Engineer: The target is the arsenic resistance operon repressor ArsR, from the Terrabacteria group: MSIQTDVDISGTAAGLKALGDPVRLRLLQELAGRPGGESCVCDLLELFDLSQPTISHHLKVLRGAGLVVSERRGTWMYYRVVTDAVRQLSDALRAMAVVSGSVEECR

The starting design is a 75-residue minibinder: PKSYIEQILELLDENPEDKEAFLEAYDIGEKAYKEEGKEEGKDALRIIRMYLLIYGDPSFDKAYKRAEEFEELLQ

Structure prediction before any mutation:
């Protein structure tokens, strides 16, 4: 009988909440699909028919959840996916997809 | 001497969430345009917008308005 490992409920909930928006999910998808999982921040603005303050808000939510990081290289700014954070969310969901074969009756 | 671009980078690196720092950065960018030319002005605008994308939010309305005005000036 396997003992199910504890899931970081608080961290998992925060990450899932950050991705529970079509724009933020698309932003993460676009970053992950690029070489190195990163993009110049200027290129991200061109993906959506949304104002810069709106896109900035979405990126700030993703960064606050630890799913992306920003960094400066010379005079250019980049966002990059934090692949370990995404993997941790995937692992947490996979753990919940494991169902044991036995059920005891309620008392 | 520090270039206008370096001055903008230092200002915003030290004050990335300070709305007034962004307004000062545009003032430096306009000096860059006036004294160094259109390409230096475009670089300044690009840099300030990148910081604004990372650190900004809707409360930075004056900074976003200045970006539009500067872009028009550069055209």
């Amino acid at each position: 009988m396997s003992i199910q490992t504890d899931v970081d409920i608080s961290g998992t909930a925060a990450g899932l909440k950050a991705l529970g928006d079509p724009v933020r999910l698309r932003l993460l998808q676009e970053l992950a699909g690029r070489p190195g999982g990163e993009s110049c921040v200027c290129d991200l603005l061109e993906l959506f028919d949304l104002s810069q303050p709106t896109i900035s808000h979405h990126l700030k939510v993703l960064r606050g959840a630890g799913l992306v990081v920003s960094e400066r290289r010379g005079t250019w700014m980049y966002y990059r996916v934090v692949t370990d954070a995404v993997r941790q969310l995937s692992d947490a969901l996979r753990a919940m997809a494991v169902v044991s074969g036995s059920v005891e009756e309620c008392r | 001497p520090k270039s206008y671009i370096e001055q903008i980078l230092e200002l915003l690196d030290e004050n990335p969430e300070d709305k007034e720092a962004f307004l000062e950065a545009y003032d430096i960018g306009e000096k860059a345009y006036k004294e160094e030319g259109k390409e230096e002005g475009k670089d300044a605008l690009r840099i300030i917008r990148m910081y604004l994308l990372i650190y900004g939010d809707p409360s930075f309305d004056k900074a976003y308005k200045r970006a539009e005005e500067f872009e028009e000036l550069l055209q």

Where do they meet?

Analyst: The binder's third helix lies across target helices bearing Val41, Gln52, Ser56, Lys60 and Arg63, and a strand-and-loop segment running from Ser70 to Tyr79. The binder's first and fourth helices and the loop after its third add further contacts. All structures and outcomes here are computed, and statements about binding reflect predicted interface quality with no measurement behind them. Each variant is compared with the reference, the best design so far.

Engineer: Binder Ile47, in the third helix, rests against target Thr75. What happens to binding with I47L?

Analyst: Predicted binding decreases, so Ile47 stays. The variant has no reliable pose to read contacts from, but isoleucine's branch near the backbone may fit Thr75 better.

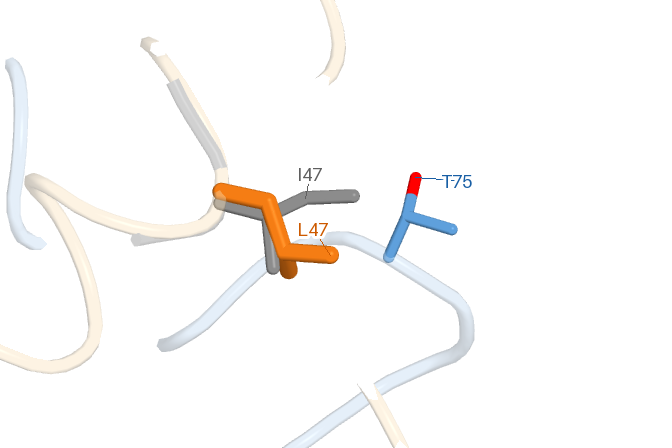
I47L beside target Thr75, with the old side chain gray, the new one orange and target residues blue. Throughout, dashed lines are the polar contacts of just the one model drawn; a bond that most other predictions lack is treated as absent in the text.

Engineer: Binder Ile54, late in that helix, touches target Val41, Ser70, Met77 and Tyr79, and its backbone hydrogen-bonds to Arg63. Quick check on I54L: gain, loss, or wash?

Analyst: A predicted loss, and the reference stands. The binder's placement becomes uncertain. Leucine carries the same bulk farther out, where there may be little room.

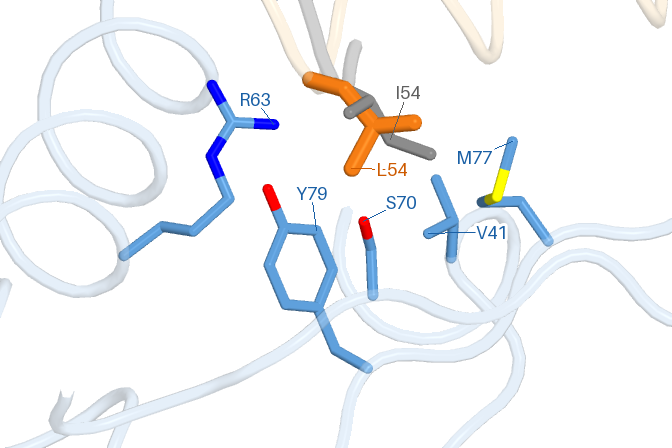
I54L among target Val41, Arg63, Ser70, Met77 and Tyr79.

Engineer: Binder Met50, also in the third helix, lies against target Val41, Cys42, Trp76 and Met77. Does binding get worse or better with M50F?

Analyst: Far worse, by the prediction, so it is dropped. No trustworthy pose emerges. A rigid ring probably cannot fit where a flexible chain does.

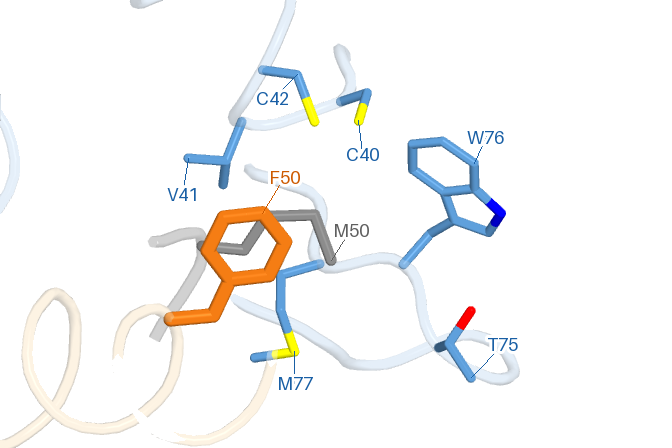
M50F with target Val41, Cys42, Trp76 and Met77.

Engineer: A turn along, binder Leu53 touches target Val41, Ile55, Ser56 and Leu59, with a backbone hydrogen bond to Ser56. What does L53V do to binding?

Analyst: Predicted binding stays about level, and Leu53 remains. Valine keeps Val41 and the Ser56 bond and meets target Leu45 and Gln52, while binder Gly56 loses its own bond to Ser56. It looks like an even trade of contacts.

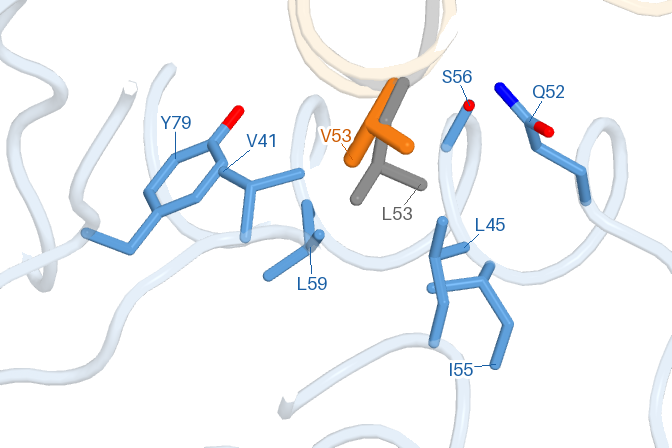
L53V with target Val41, Leu45, Gln52, Ile55, Ser56 and Leu59.

Engineer: Binder Gly56 makes that backbone bond to target Ser56 from the loop after the third helix. Is G56L a gain, loss, or wash?

Analyst: A large computed loss, so glycine stays. The complex cannot be placed with confidence. The turn may need backbone angles that favor glycine, or lack space for a side chain.

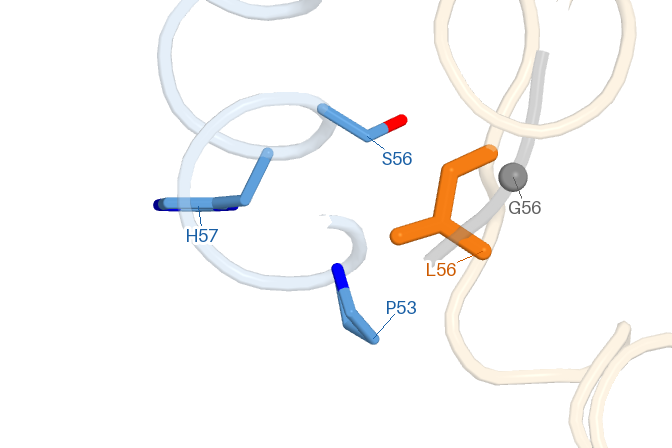
G56L near target Pro53, Ser56 and His57.

Engineer: Binder Tyr64, in the fourth helix, leans on target Gln52 and Pro53. Is Y64H worse or better?

Analyst: Much worse in the prediction, and it is set aside. There is no dependable pose, but a smaller, more polar ring plausibly covers the proline less well.

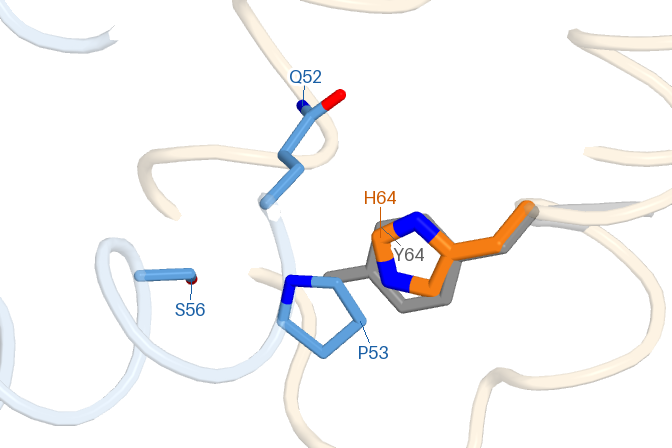
Y64H laid onto the reference's pose, with target Gln52, Pro53 and Ser56.

Engineer: Back to binder Ile54, set among target Val41, Ser70, Met77 and Tyr79. What happens to binding with I54A?

Analyst: Predicted binding increases greatly, and this becomes the reference. Alanine touches Met77, and its backbone hydrogen-bonds to target Tyr79 as well as Arg63. Binder Glu17 gains a salt bridge to Arg63, while binder Met50 exchanges target Val41 and Cys42 for Thr75. Since leucine fares worse here, removing bulk probably lets the helix settle into better polar contacts.

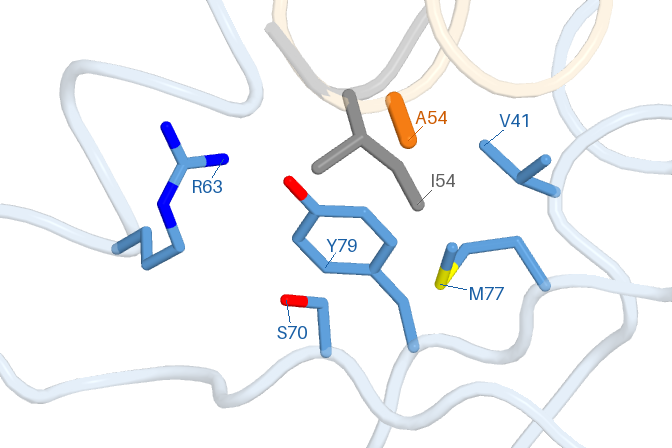
I54A among target Val41, Arg63, Ser70, Met77 and Tyr79.

Engineer: In the binder's loop, Pro58 sits against target Pro53. P58D: gain, loss, or wash?

Analyst: A modelled loss, so proline stays. Aspartate only grazes Pro53, and binder Met50 and Ala54 lose touch with target Thr75 and Met77, respectively. A short, charged side chain seems a poor partner for that nonpolar ring.

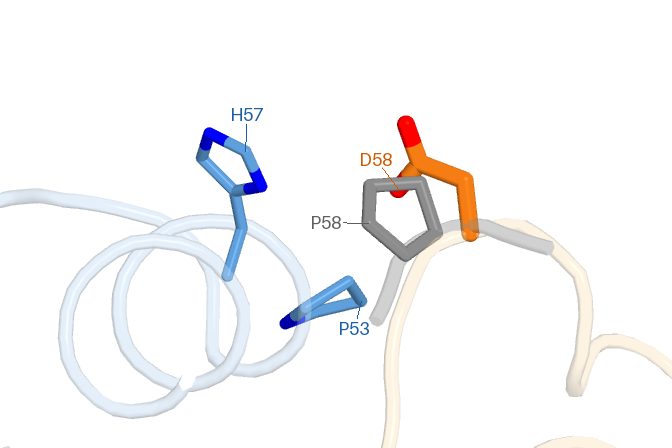
P58D beside target Pro53 and His57.

Engineer: Binder Met50 now contacts target Thr75, Trp76 and Met77. Does M50Q make binding worse or better?

Analyst: Better, the prediction says, and M50Q joins the reference. Glutamine still lies against Trp76 and Met77 and adds a hydrogen bond to the Met77 backbone. Unlike phenylalanine, it is slender and flexible, and its amide likely suits the exposed edge of the target's strand.

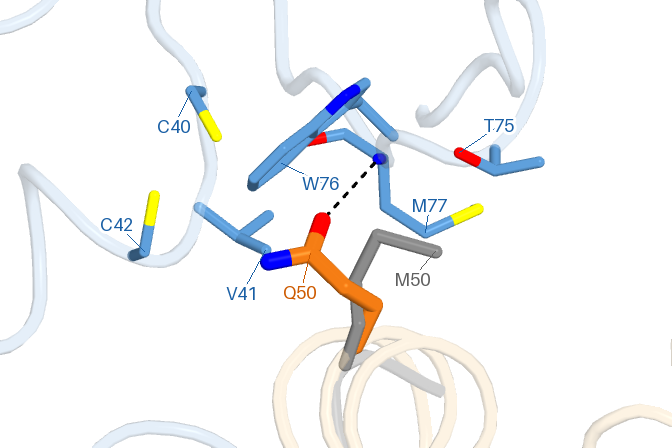
M50Q with target Val41, Thr75, Trp76 and Met77.

Engineer: Binder Asp13, in the first helix, presses against target Arg72 and forms a salt bridge with it. How does binding respond to D13N?

Analyst: Predicted binding decreases sharply, so Asp13 stays. Asparagine scarcely reaches Arg72, which also loses its contact with binder Leu9 and its hydrogen bond to binder Tyr51. Binder Gln50 gains a bond to the target's Thr75 backbone, apparently without compensating. The negative charge probably holds the arginine in place for its other partners.

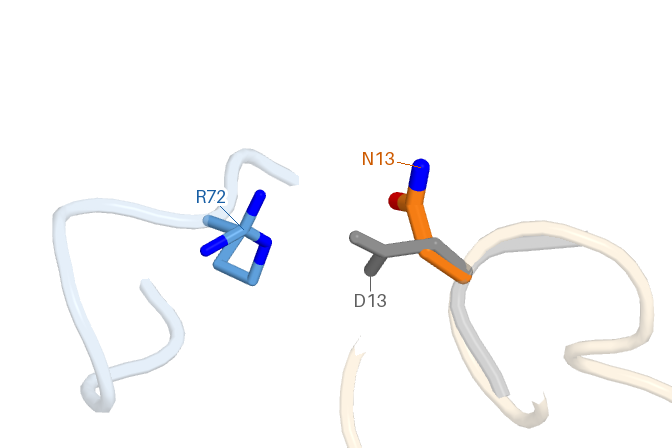
D13N beside target Arg72.

Engineer: Binder Arg46, in the third helix, hydrogen-bonds to both the side chain and backbone of target Thr75 and lies along Trp76. Is R46Y a gain, loss, or wash?

Analyst: A heavy predicted loss, and arginine is kept. Tyrosine still touches Trp76 but makes neither hydrogen bond, suggesting that those bonds supply much of this position's value.

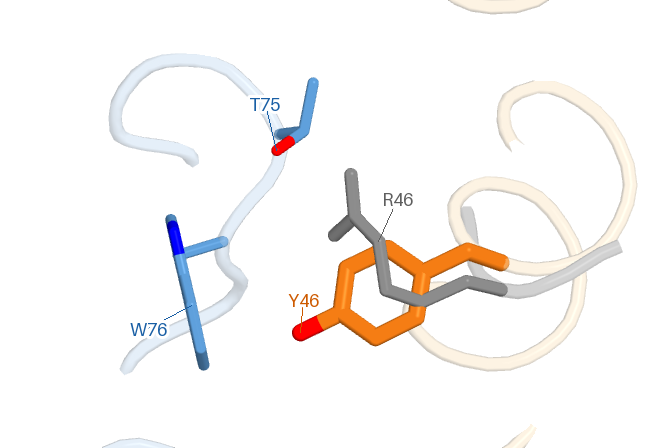
R46Y with target Thr75 and Trp76.

Engineer: Binder Pro58 still rests on target Pro53. Is binding worse or better with P58E?

Analyst: Most likely neither, as modelled, so the reference is unchanged. Glutamate keeps the Pro53 contact. Binder Gln50 picks up target Val41, while binder Ala54 loses target Met77. Glutamate's extra methylene may provide the nonpolar surface that aspartate lacks.

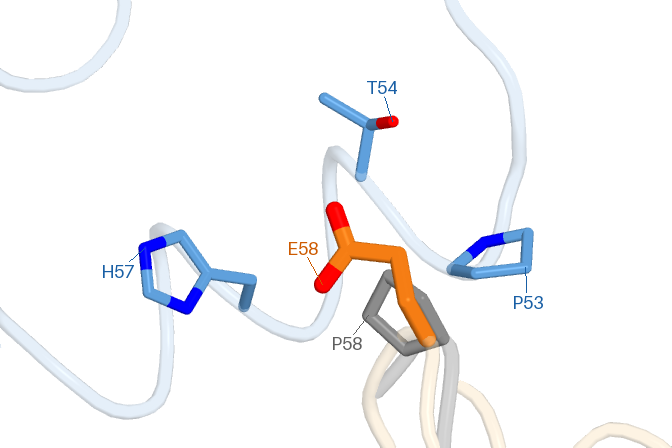
P58E near target Pro53, Thr54 and His57.

Engineer: Next door in the loop, binder Asp57 touches target His57 and forms a salt bridge with Lys60. What happens with D57P?

Analyst: Computed binding decreases steeply, and Asp57 remains. Proline merely brushes target Pro53 and Ser56. The salt bridge goes, as does binder Tyr55's backbone hydrogen bond to Lys60. Both the lost charge and a constrained loop could contribute.

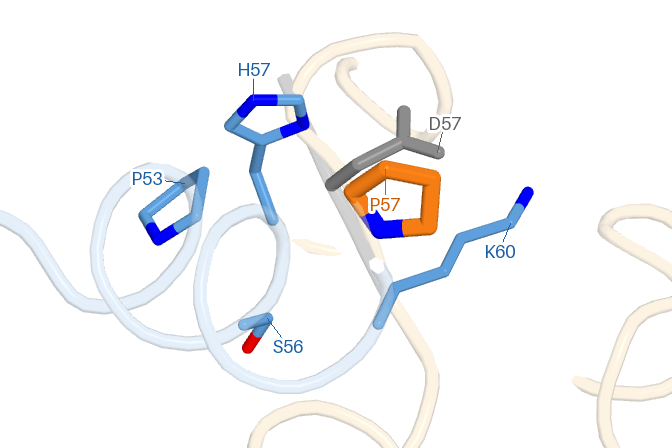
D57P with target Pro53, Ser56, His57 and Lys60.

Engineer: In the current reference, binder Leu53 contacts target Val41, Leu45 and Gln52, and its backbone bonds to Ser56. L53I: gain, loss, or wash?

Analyst: A predicted gain, carried into the reference. Isoleucine keeps those contacts and adds target Cys42, though binder Tyr51 loses some contact with target Arg72. Valine brings no gain in the starting design, so the benefit may need both branching near the backbone and isoleucine's extra carbon. The different backgrounds make that comparison tentative.

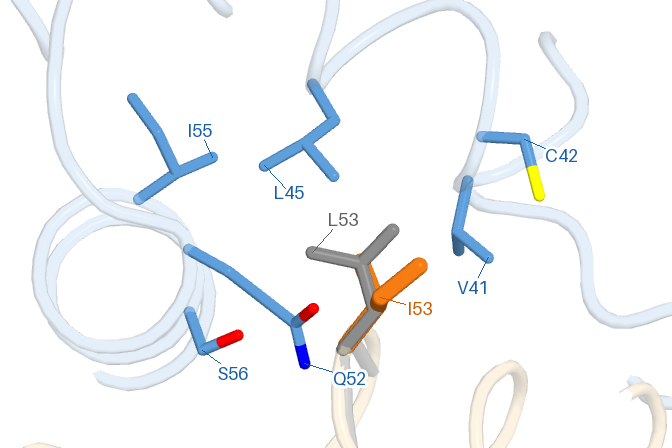
L53I with target Val41, Cys42, Leu45, Gln52 and Ser56.

Engineer: Binder Leu9, in the first helix, lies against target Arg72. Is L9E worse or better for binding?

Analyst: Far worse, as predicted, so leucine stays. Glutamate keeps the contact and even adds a salt bridge to Arg72, so the contacts don't explain it. One possibility is the cost of placing another negative charge a turn from binder Asp13.

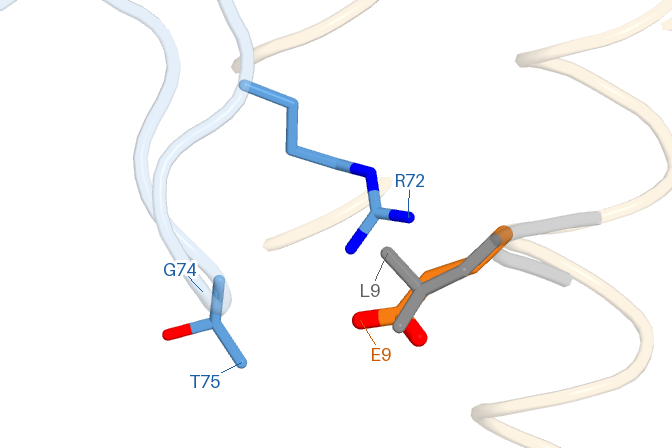
L9E beside target Arg72, Gly74 and Thr75.

Engineer: Binder Asp57 still touches target His57 and pairs with Lys60. What does D57E do to binding?

Analyst: Binding is expected to decrease, and aspartate is retained. Glutamate keeps the salt bridge, and binder Glu17 gains one to Lys60, but the His57 contact and binder Tyr55's backbone bond to Lys60 disappear. Proline loses those too, so aspartate's geometry seems to matter beyond its charge.

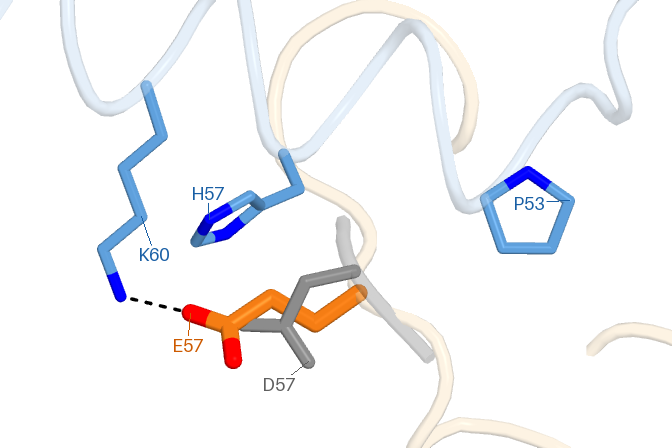
D57E with target Pro53, His57 and Lys60.

Engineer: Which design comes out best overall?

Analyst: The one carrying I54A, M50Q and L53I. It is predicted to bind far better than the start, and its interface is modelled with confidence. Its sequence is: PKSYIEQILELLDENPEDKEAFLEAYDIGEKAYKEEGKEEGKDALRIIRQYLIAYGDPSFDKAYKRAEEFEELLQ

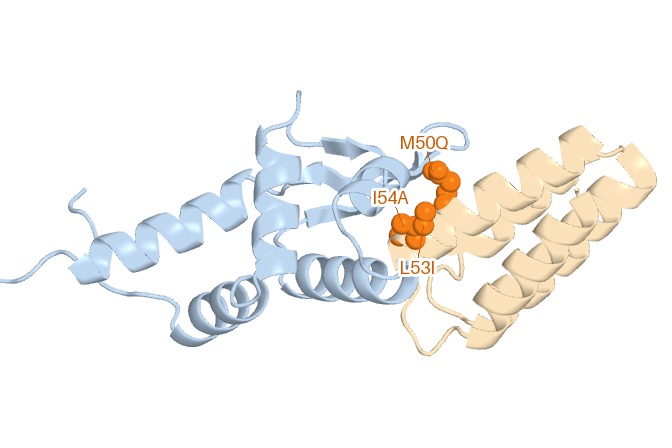
The final complex, with the target pale blue, the binder pale orange and the side chains changed by M50Q, L53I and I54A as orange spheres.

Engineer: So what does this target want from a binder?

Analyst: The predictions favor a closely fitted third helix. That means a small residue at binder position 54, whose backbone can bond to target Arg63 and Tyr79, and isoleucine at 53 against target Val41, Cys42 and Leu45. At binder position 50, they favor a flexible side chain that can hydrogen-bond to the target's Met77 backbone.

Around that core, they favor binder Arg46 and Ile47 at target Thr75, and nonpolar Leu9 with negatively charged Asp13 at target Arg72. Binder Tyr51 and Tyr55 hydrogen-bond to target Arg72 and Ser70, respectively, and binder Glu17 pairs with target Arg63, though no mutation tests those three. The binder's loop does best with Gly56 and with the short acid Asp57 facing target Lys60. Target Pro53 is best covered by binder Tyr64 and by proline or glutamate at 58.

They disfavor bulk at binder positions 54 and 56, a rigid ring at 46 or 50, leucine at 47, aspartate at 58 and histidine at 64. They also disfavor neutralizing Asp13, lengthening or stiffening Asp57, and putting an acid at 9, even though it adds a salt bridge.